The target is the ATP-dependent Clp protease proteolytic subunit from Sphingomonadales.

Target sequence: MNRKLFALARDNAGRGSGIRSEASGDSATIYIYDVIDAYWGVSAADVAAELSKITAKNLTVRINTPGGDVFEARAIMTLLVEHPAKITAKIDGVAASAGSVIALAAETVEIADGGFYMIHKGWTFVMGNADDLRTTAGLLDKIDASLIADYVAKTGKDAAEIETLMKAETWFSAEEAVAAGFVDAIMPTTAAKAKANARAFNLAIYDKAPQALTEPEPEPDDSVRERMLARLGLYERTAA

Starting binder sequence: SNSDLYETVVLVLVNTKGDEKYVEATVEKAKADKQLAIVLNKYAKEGYDFVGNLDKNGKIVPKVFI

Structure prediction before any mutation:
Amino acid sequence: MNRKLFALARDNAGRGSGIRSEASGDSATIYIYDVIDAYWGVSAADVAAELSKITAKNLTVRINTPGGDVFEARAIMTLLVEHPAKITAKIDGVAASAGSVIALAAETVEIADGGFYMIHKGWTFVMGNADDLRTTAGLLDKIDASLIADYVAKTGKDAAEIETLMKAETWFSAEEAVAAGFVDAIMPTTAAKAKANARAFNLAIYDKAPQALTEPEPEPDDSVRERMLARLGLYERTAA
Amino acid sequence: SNSDLYETVVLVLVNTKGDEKYVEATVEKAKADKQLAIVLNKYAKEGYDFVGNLDKNGKIVPKVFI
């Protein structure tokens, strides 16, 4: 078990812009830009509070999240599905795990060019005797079966294929997510913006996160040019 | 008389060495998430991860990530 996943919410607390909503005419938008968590991120209660203000006929849910608590994510899905608005999900950077499932509450799912969609199996802490371990494994199996059903309904893939992708911790680029059926279309957004949104989060906690989302920022390339300019002219002026 | 306004939660915490800690917290039901977050942040600074809570029968209800 990767114990780092229990720090996902704590390590990402405050890295996102959180939850907010806005409305204009018959359209409203909710932004879910944080870890999904009751204590350190966006909770189902937070989403319920924002939804209670929304009477628009069309609701866009904009998602940028590193994942989080499955029970909060499931509750968020229920709130979205039961809301009378027609819902479009837009993935602005990353929809990892819990975020990938929340997106499926929408009738239409779009992803930014350069965005990422990730699926994996549920994770938990377990301690105890063999009966406790089997009980916890049974809980995870039921949670995974529910997630598999959601992904099957969206993609049309068989359950065994979805389970294999979840076991592997599969990261889909925007084009791959569309081709695999998790996302309906790529929206016109620059890849640099989607990358910047996703890099707001510490995604290195995931074993297979793409390097583009986890590698250190390179040093500014201007340092060589600045040194050359100093040698050619600016250095001589300041030597006085 | 104020027992209906409060709840008691037993938090299950584990550090990187595998040491477990059980923390009983009494919180206002209306502010439970915020008050529990304060408690969890205290123990996070001591290197403890939150892994679940105990139910009324003493069984661990695990936190599950996806």

All structures and changes in binding described here are computational predictions, not measurements.

## Mutant 1

Q: What does Pro62Val/Ile66Met do to the starting binder?

A: The modelled interaction gets weaker, so the starting design stays. Binder Pro62 only grazes the target, whereas the terminal Ile66 fits against target Val70, Ser97, Ala98 and Leu147 and forms backbone hydrogen bonds. The mutant cannot be placed reliably, so its contacts are unknown and neither edit can be singled out.

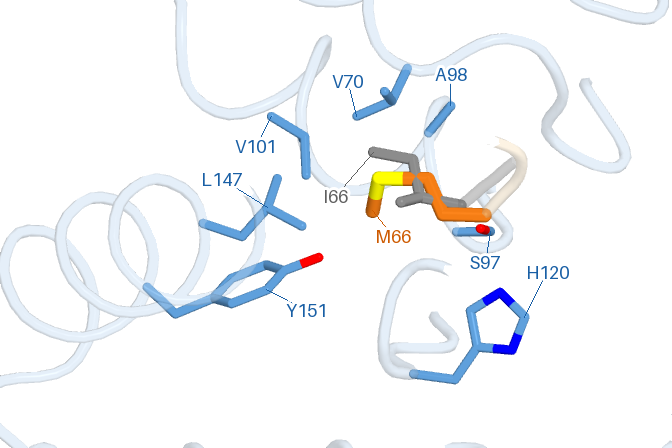
Ile66Met near target Val70, Ala98 and Leu147, with the old side chain gray, the new one orange and target residues blue. The close-ups each come from a single predicted structure, whose polar contacts are dashed; only those that persist from model to model count as bonds in the text.

## Mutant 2

Q: How does Tyr22Lys/Asn41Leu/Phe65Ala compare with the start?

A: It comes out far behind in the prediction and is dropped. In the starting binder, Tyr22 brushes target Met127, Asn41 hydrogen-bonds to target Trp40, and Phe65 rests against target Phe6 and Gly68. Leucine's side chain cannot hydrogen-bond and alanine has no ring. Either loss could matter, but there is no dependable pose to check.

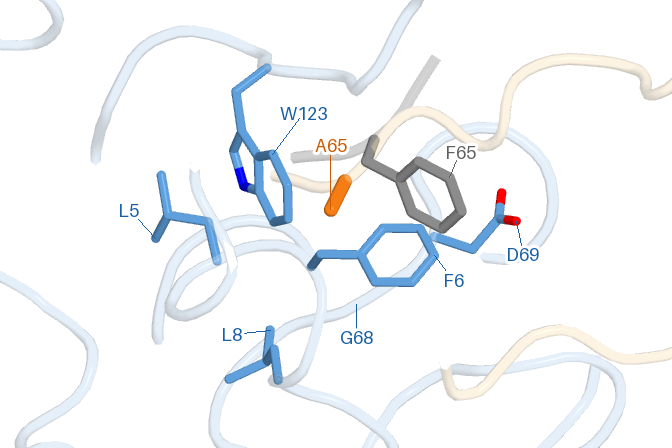
Phe65Ala beside target Phe6, Gly68 and Trp123.

## Mutant 3

Q: What follows from Ala44Asp/Phe50Tyr/Val51Met?

A: This mutant underperforms by a wide margin in silico, and the start is retained. Before the edits, binder Ala44 meets target Arg10, while the binder's third strand lays Phe50 on target Tyr39 and Val51 on target Phe6 and Phe125. Added charge, polarity or bulk might disturb these contacts, but the mutant's placement is uncertain and the cause unresolved.

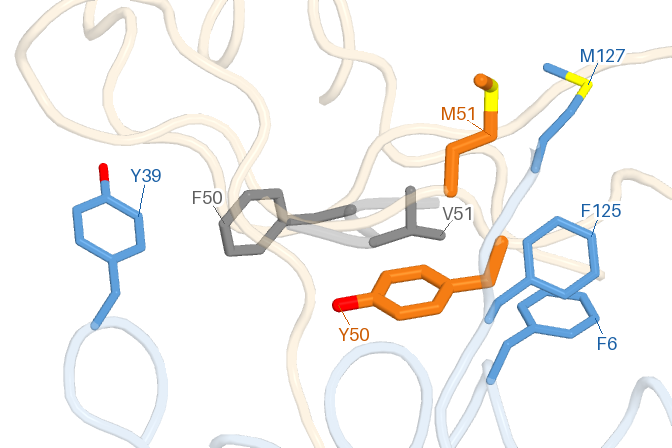
Val51Met and Phe50Tyr with target Phe6, Tyr39 and Phe125.

## Mutant 4

Q: How does Pro62Met fare alone?

A: It falls behind the start in the prediction and is set aside. Pro62, in the binder's fourth strand, only skims target Phe71, Thr124, Phe125 and Leu139, and no trustworthy pose emerges with methionine. Both mutants that replace this proline lose ground, so its rigidity may help position the binder's tail.

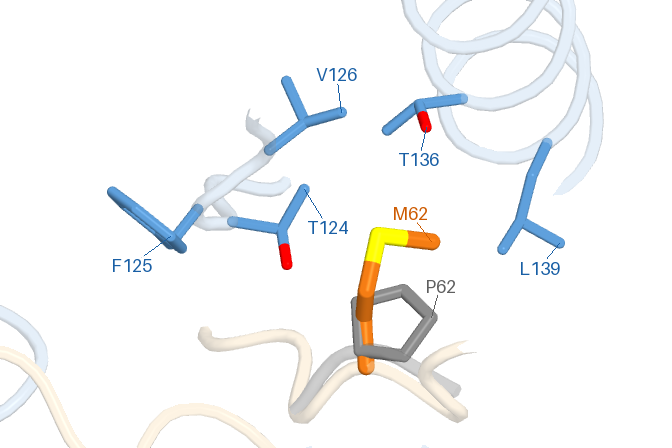
Pro62Met near target Thr124, Phe125 and Leu139.

## Mutant 5

Q: What is the effect of Val12Phe/Leu36Pro/Asp49Gly?

A: The modelled interaction gets much weaker, leaving the start as the best design so far. Binder Val12 has no consistent target contact, but Leu36 leans on target Tyr39, and Asp49 forms a salt bridge with target Arg10. Glycine removes that charge, and proline could distort the binder's helix. Both explanations are tentative, since the mutant has no reliable pose.

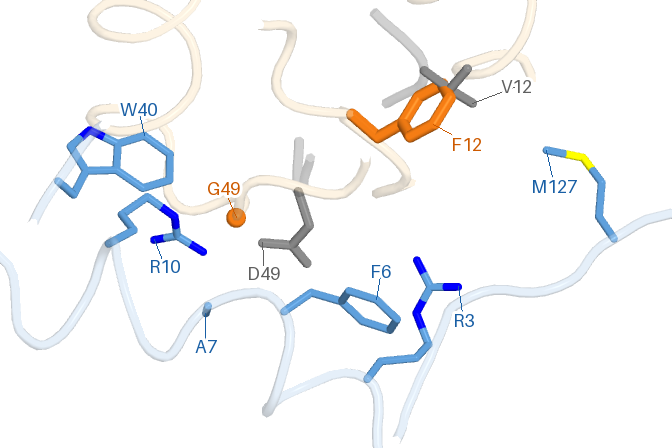
Asp49Gly and Val12Phe, laid onto the earlier design's pose, with target Phe6, Arg10 and Met127.

## Mutant 6

Q: Where does Glu20Val/Leu36Ile/Val64Ile stand against the start?

A: It outperforms the start in silico, and all three edits are carried forward. Binder position 20 still touches target Met127, and position 36 still touches target Tyr39. In the binder's tail, Ile64 keeps valine's contacts with target Val70, Phe71, Leu140 and Ile143 and also reaches Thr124. Its extra carbon may fill this hydrophobic patch better, and valine may suit Met127 better than a charged glutamate does, but the contributions cannot be separated.

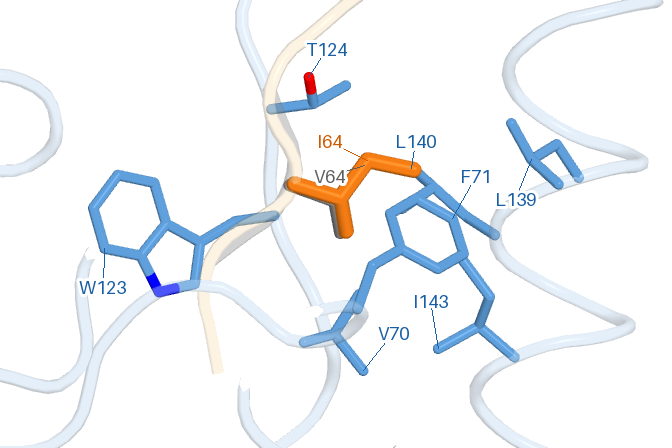
Val64Ile among target Val70, Phe71, Thr124, Leu140 and Ile143.

## Mutant 7

Q: What does Asp33Asn do to the best design so far?

A: The prediction is essentially unchanged, so Asp33 stays. This binder helix residue lies against target Tyr39. Asparagine keeps that contact and adds packing and a hydrogen bond to the backbone of target Ala38. Some packing is lost elsewhere, which may offset the gain.

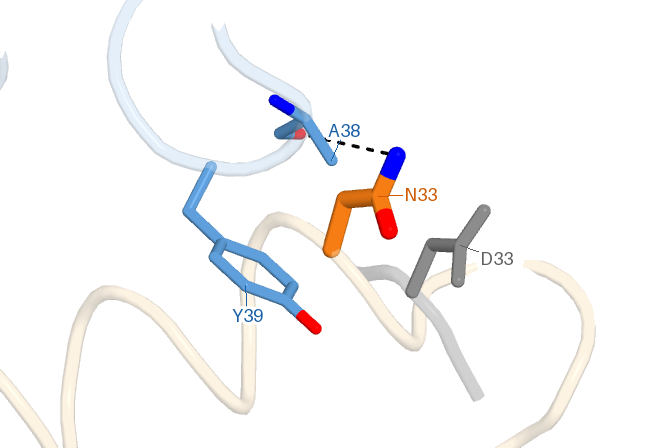
Asp33Asn beside target Ala38 and Tyr39.

## Mutant 8

Q: How does the design respond to Phe65Ser?

A: The mutant underperforms in silico, and phenylalanine is kept. In the best design so far, binder Phe65 both presses against target Trp123 and shares a backbone hydrogen bond with it. Serine preserves the bond but loses the packing, suggesting that the ring supplies something backbone pairing alone cannot.

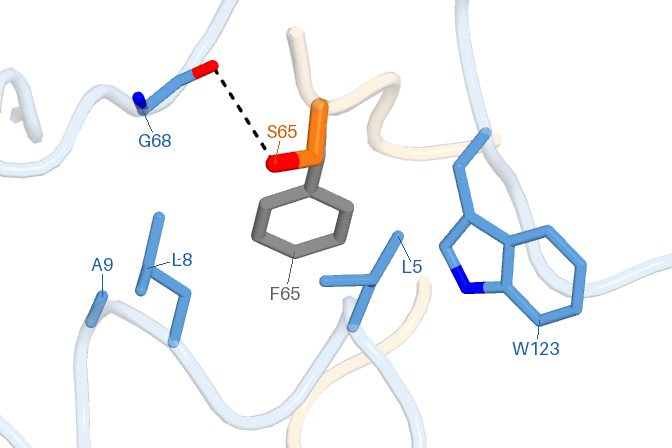
Phe65Ser near target Leu5, Gly68 and Trp123.

## Mutant 9

Q: What comes of Val20Ile?

A: The two designs come out about level in the prediction, and Val20 remains. From the binder's second strand, valine touches target Met127, while isoleucine extends to Phe125 as well. The extra hydrophobic contact brings no evident benefit.

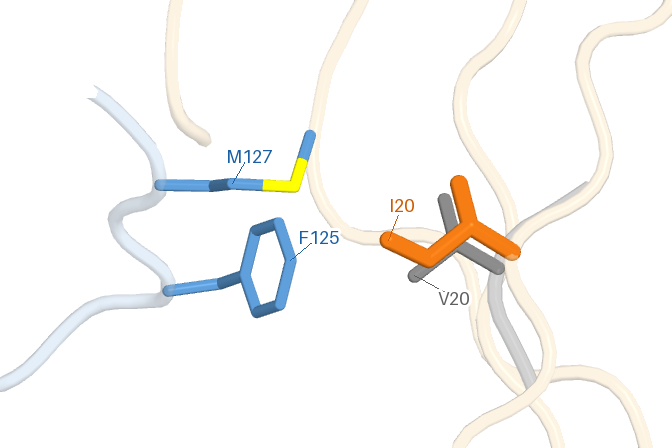
Val20Ile beside target Phe125 and Met127.

## Mutant 10

Q: How does Leu40Val affect the interaction?

A: The modelled interaction weakens, so the edit is discarded. Leu40, on the binder's helix, spans target Tyr39 and Trp40, whereas the shorter valine reaches only Trp40. Leucine's length probably matters for covering both rings, and valine is also generally less favorable in a helix.

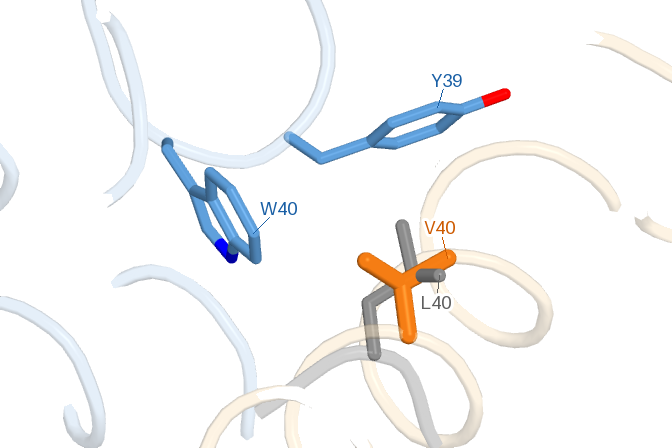
Leu40Val beside target Tyr39 and Trp40.

## Mutant 11

Q: What happens with Thr16Gln?

A: It comes out ahead in the prediction and becomes the best design so far. Thr16, in a binder loop, scarcely reaches target Arg3 and Arg10, while glutamine settles against Arg3. The longer polar side chain may bridge that gap more easily, even though the binder's Val14 loses contact with target Phe125 and its Val20 with target Met127.

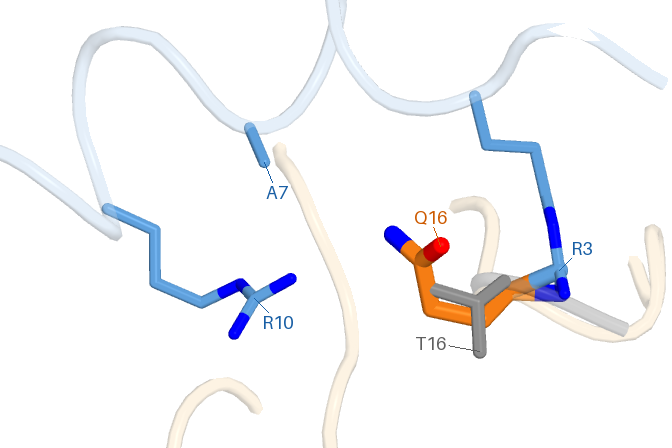
Thr16Gln near target Arg3, Ala7 and Arg10.

## Mutant 12

Q: How does Val12Ala/Phe65Gln perform?

A: It underperforms the best design so far in silico, and neither edit is kept. Binder position 12 gives up a faint contact with target Phe125. Binder Gln65 retains the backbone bond to target Trp123, touches Phe6 and hydrogen-bonds to the backbone of Leu5, but loses the packing against Trp123. That echoes Phe65Ser, although Val12Ala may share the responsibility.

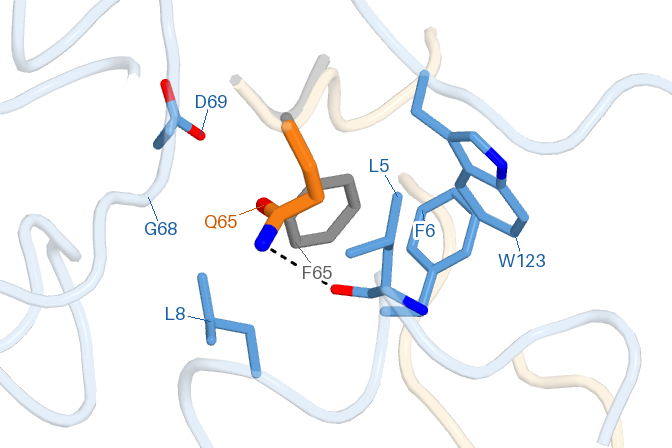
Phe65Gln with target Leu5, Phe6 and Trp123.

## Mutant 13

Q: What is the result of Asn41Arg/Lys63Arg?

A: The modelled interaction gets stronger, and both edits are adopted. Binder position 41 trades a hydrogen bond to target Trp40 for packing against it. In the preceding design, binder Lys63 forms a salt bridge with target Asp37 and simply touches Asp69. Arg63 bridges to both and also lies against target Tyr39. Arginine's broad charged group plausibly suits this acidic pair, though neither edit is tested alone.

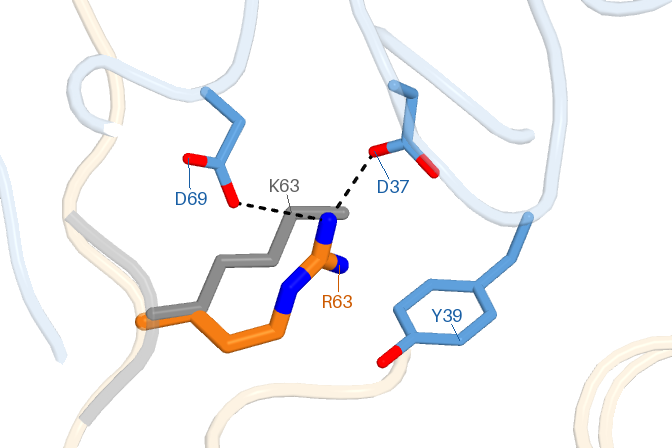
Lys63Arg with target Asp37, Tyr39 and Asp69.

## Mutant 14

Q: Where does Gln16Asp/Ile60Phe rank?

A: It roughly ties in silico with the best design so far, which is retained. In that design, binder Gln16 only brushes the target's N-terminal region, and aspartate is similarly loose, just grazing target Arg10. Binder Phe60 adds target Phe125 to isoleucine's contact with Met127. The edits may each be neutral, or their effects may cancel.

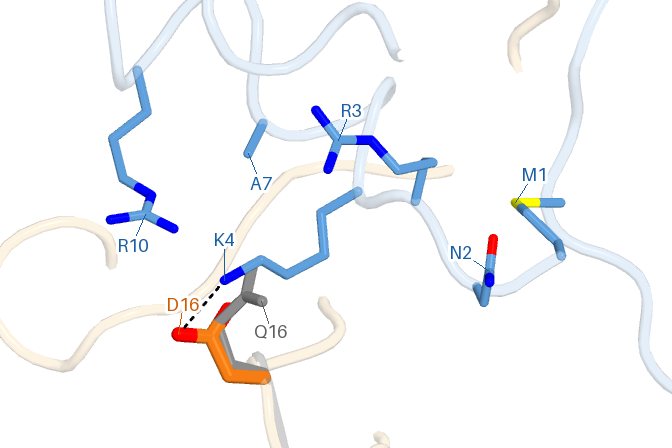
Gln16Asp near target Asn2, Lys4, Ala7 and Arg10.

## Mutant 15

Q: What does Ile36Trp/Val51Ile do?

A: The prediction puts it far behind, and both edits are dropped. Binder position 36 still meets target Tyr39, and position 51 still meets target Phe6 and Phe125. However, binder Asp33 and Arg63 lose their packing against Tyr39. Bulky tryptophan may crowd them away, but the contacts do not establish which edit causes so large a loss.

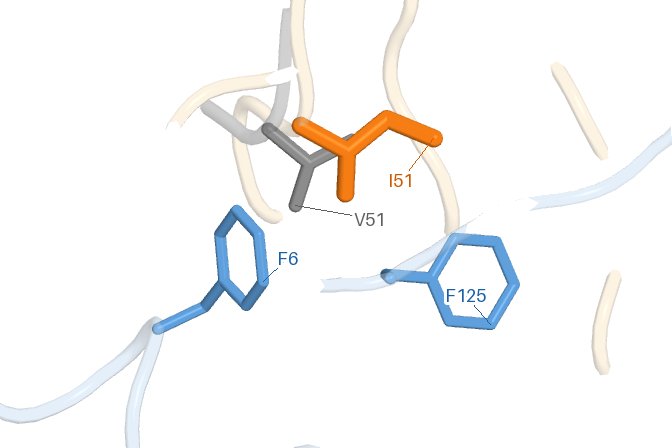
Val51Ile beside target Phe6 and Phe125.

## Mutant 16

Q: How does Val51Met fare alone?

A: It outperforms the best design so far in silico and is kept. Like valine, binder Met51 contacts target Phe6 and Phe125, and its flexible side chain may fit those rings better. Elsewhere, binder Gln16 and Ile66 gain hydrogen bonds to target Arg3 and Ser97, respectively. Mutant 3 also carries Val51Met, so its loss probably reflects the accompanying edits or the different background.

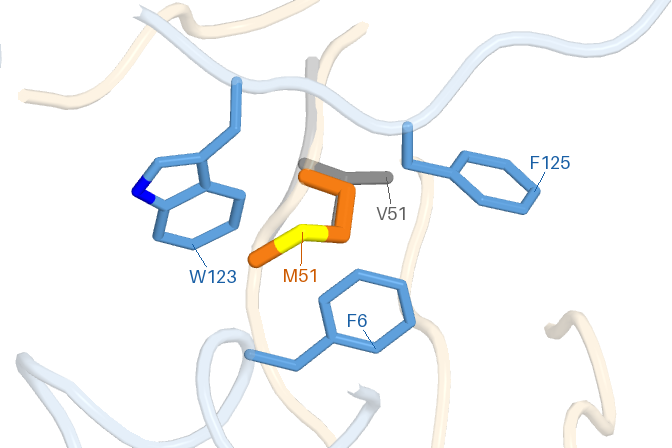
Val51Met with target Phe6, Trp123 and Phe125.

## The overall best design

Mutant 16 is the overall best, far ahead of the start in the prediction. It carries Thr16Gln/Glu20Val/Leu36Ile/Asn41Arg/Val51Met/Lys63Arg/Val64Ile.

Final binder sequence: SNSDLYETVVLVLVNQKGDVKYVEATVEKAKADKQIAIVLRKYAKEGYDFMGNLDKNGKIVPRIFI

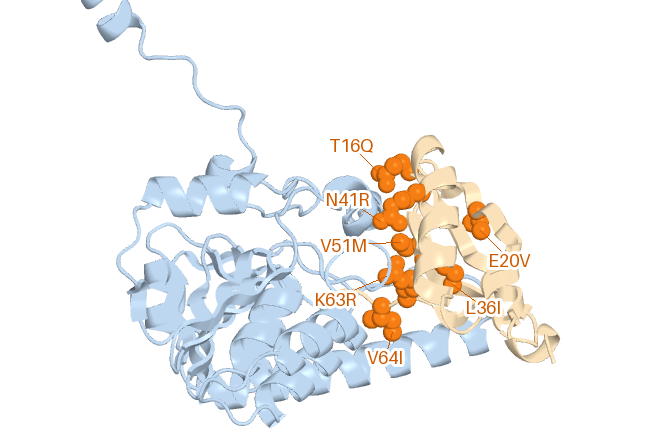
The whole final complex, with the target pale blue, the binder pale orange and side chains that differ from the start as orange spheres.

## What this target wants from a binder

The predictions favor a binder tail that pairs with the target's backbone while placing large hydrophobic side chains: Ile64 against target Val70, Phe71, Leu140 and Ile143, Phe65 against target Trp123, and Ile66 against target Ala98 and Leu147. Just before them, binder position 63 suits a positive charge facing target Asp37 and Asp69.

Along the binder's helix, the favored design covers target Tyr39 and Trp40 with Ile36, Leu40 and Arg41. Elsewhere on the binder, the predictions favor methionine at 51 for target Phe6 and Phe125, an acid retained at 49 for target Arg10, and glutamine over threonine at 16. Support for Val20, Ile36, Arg41, Asp49, Arg63 and Ile64 comes from combined edits.

The predictions argue against replacing binder Pro62, shortening Leu40 or removing the ring of Phe65 and, less conclusively, against proline or tryptophan at position 36. Extra contacts alone, as with Asp33Asn and Val20Ile, need not strengthen the modelled interaction.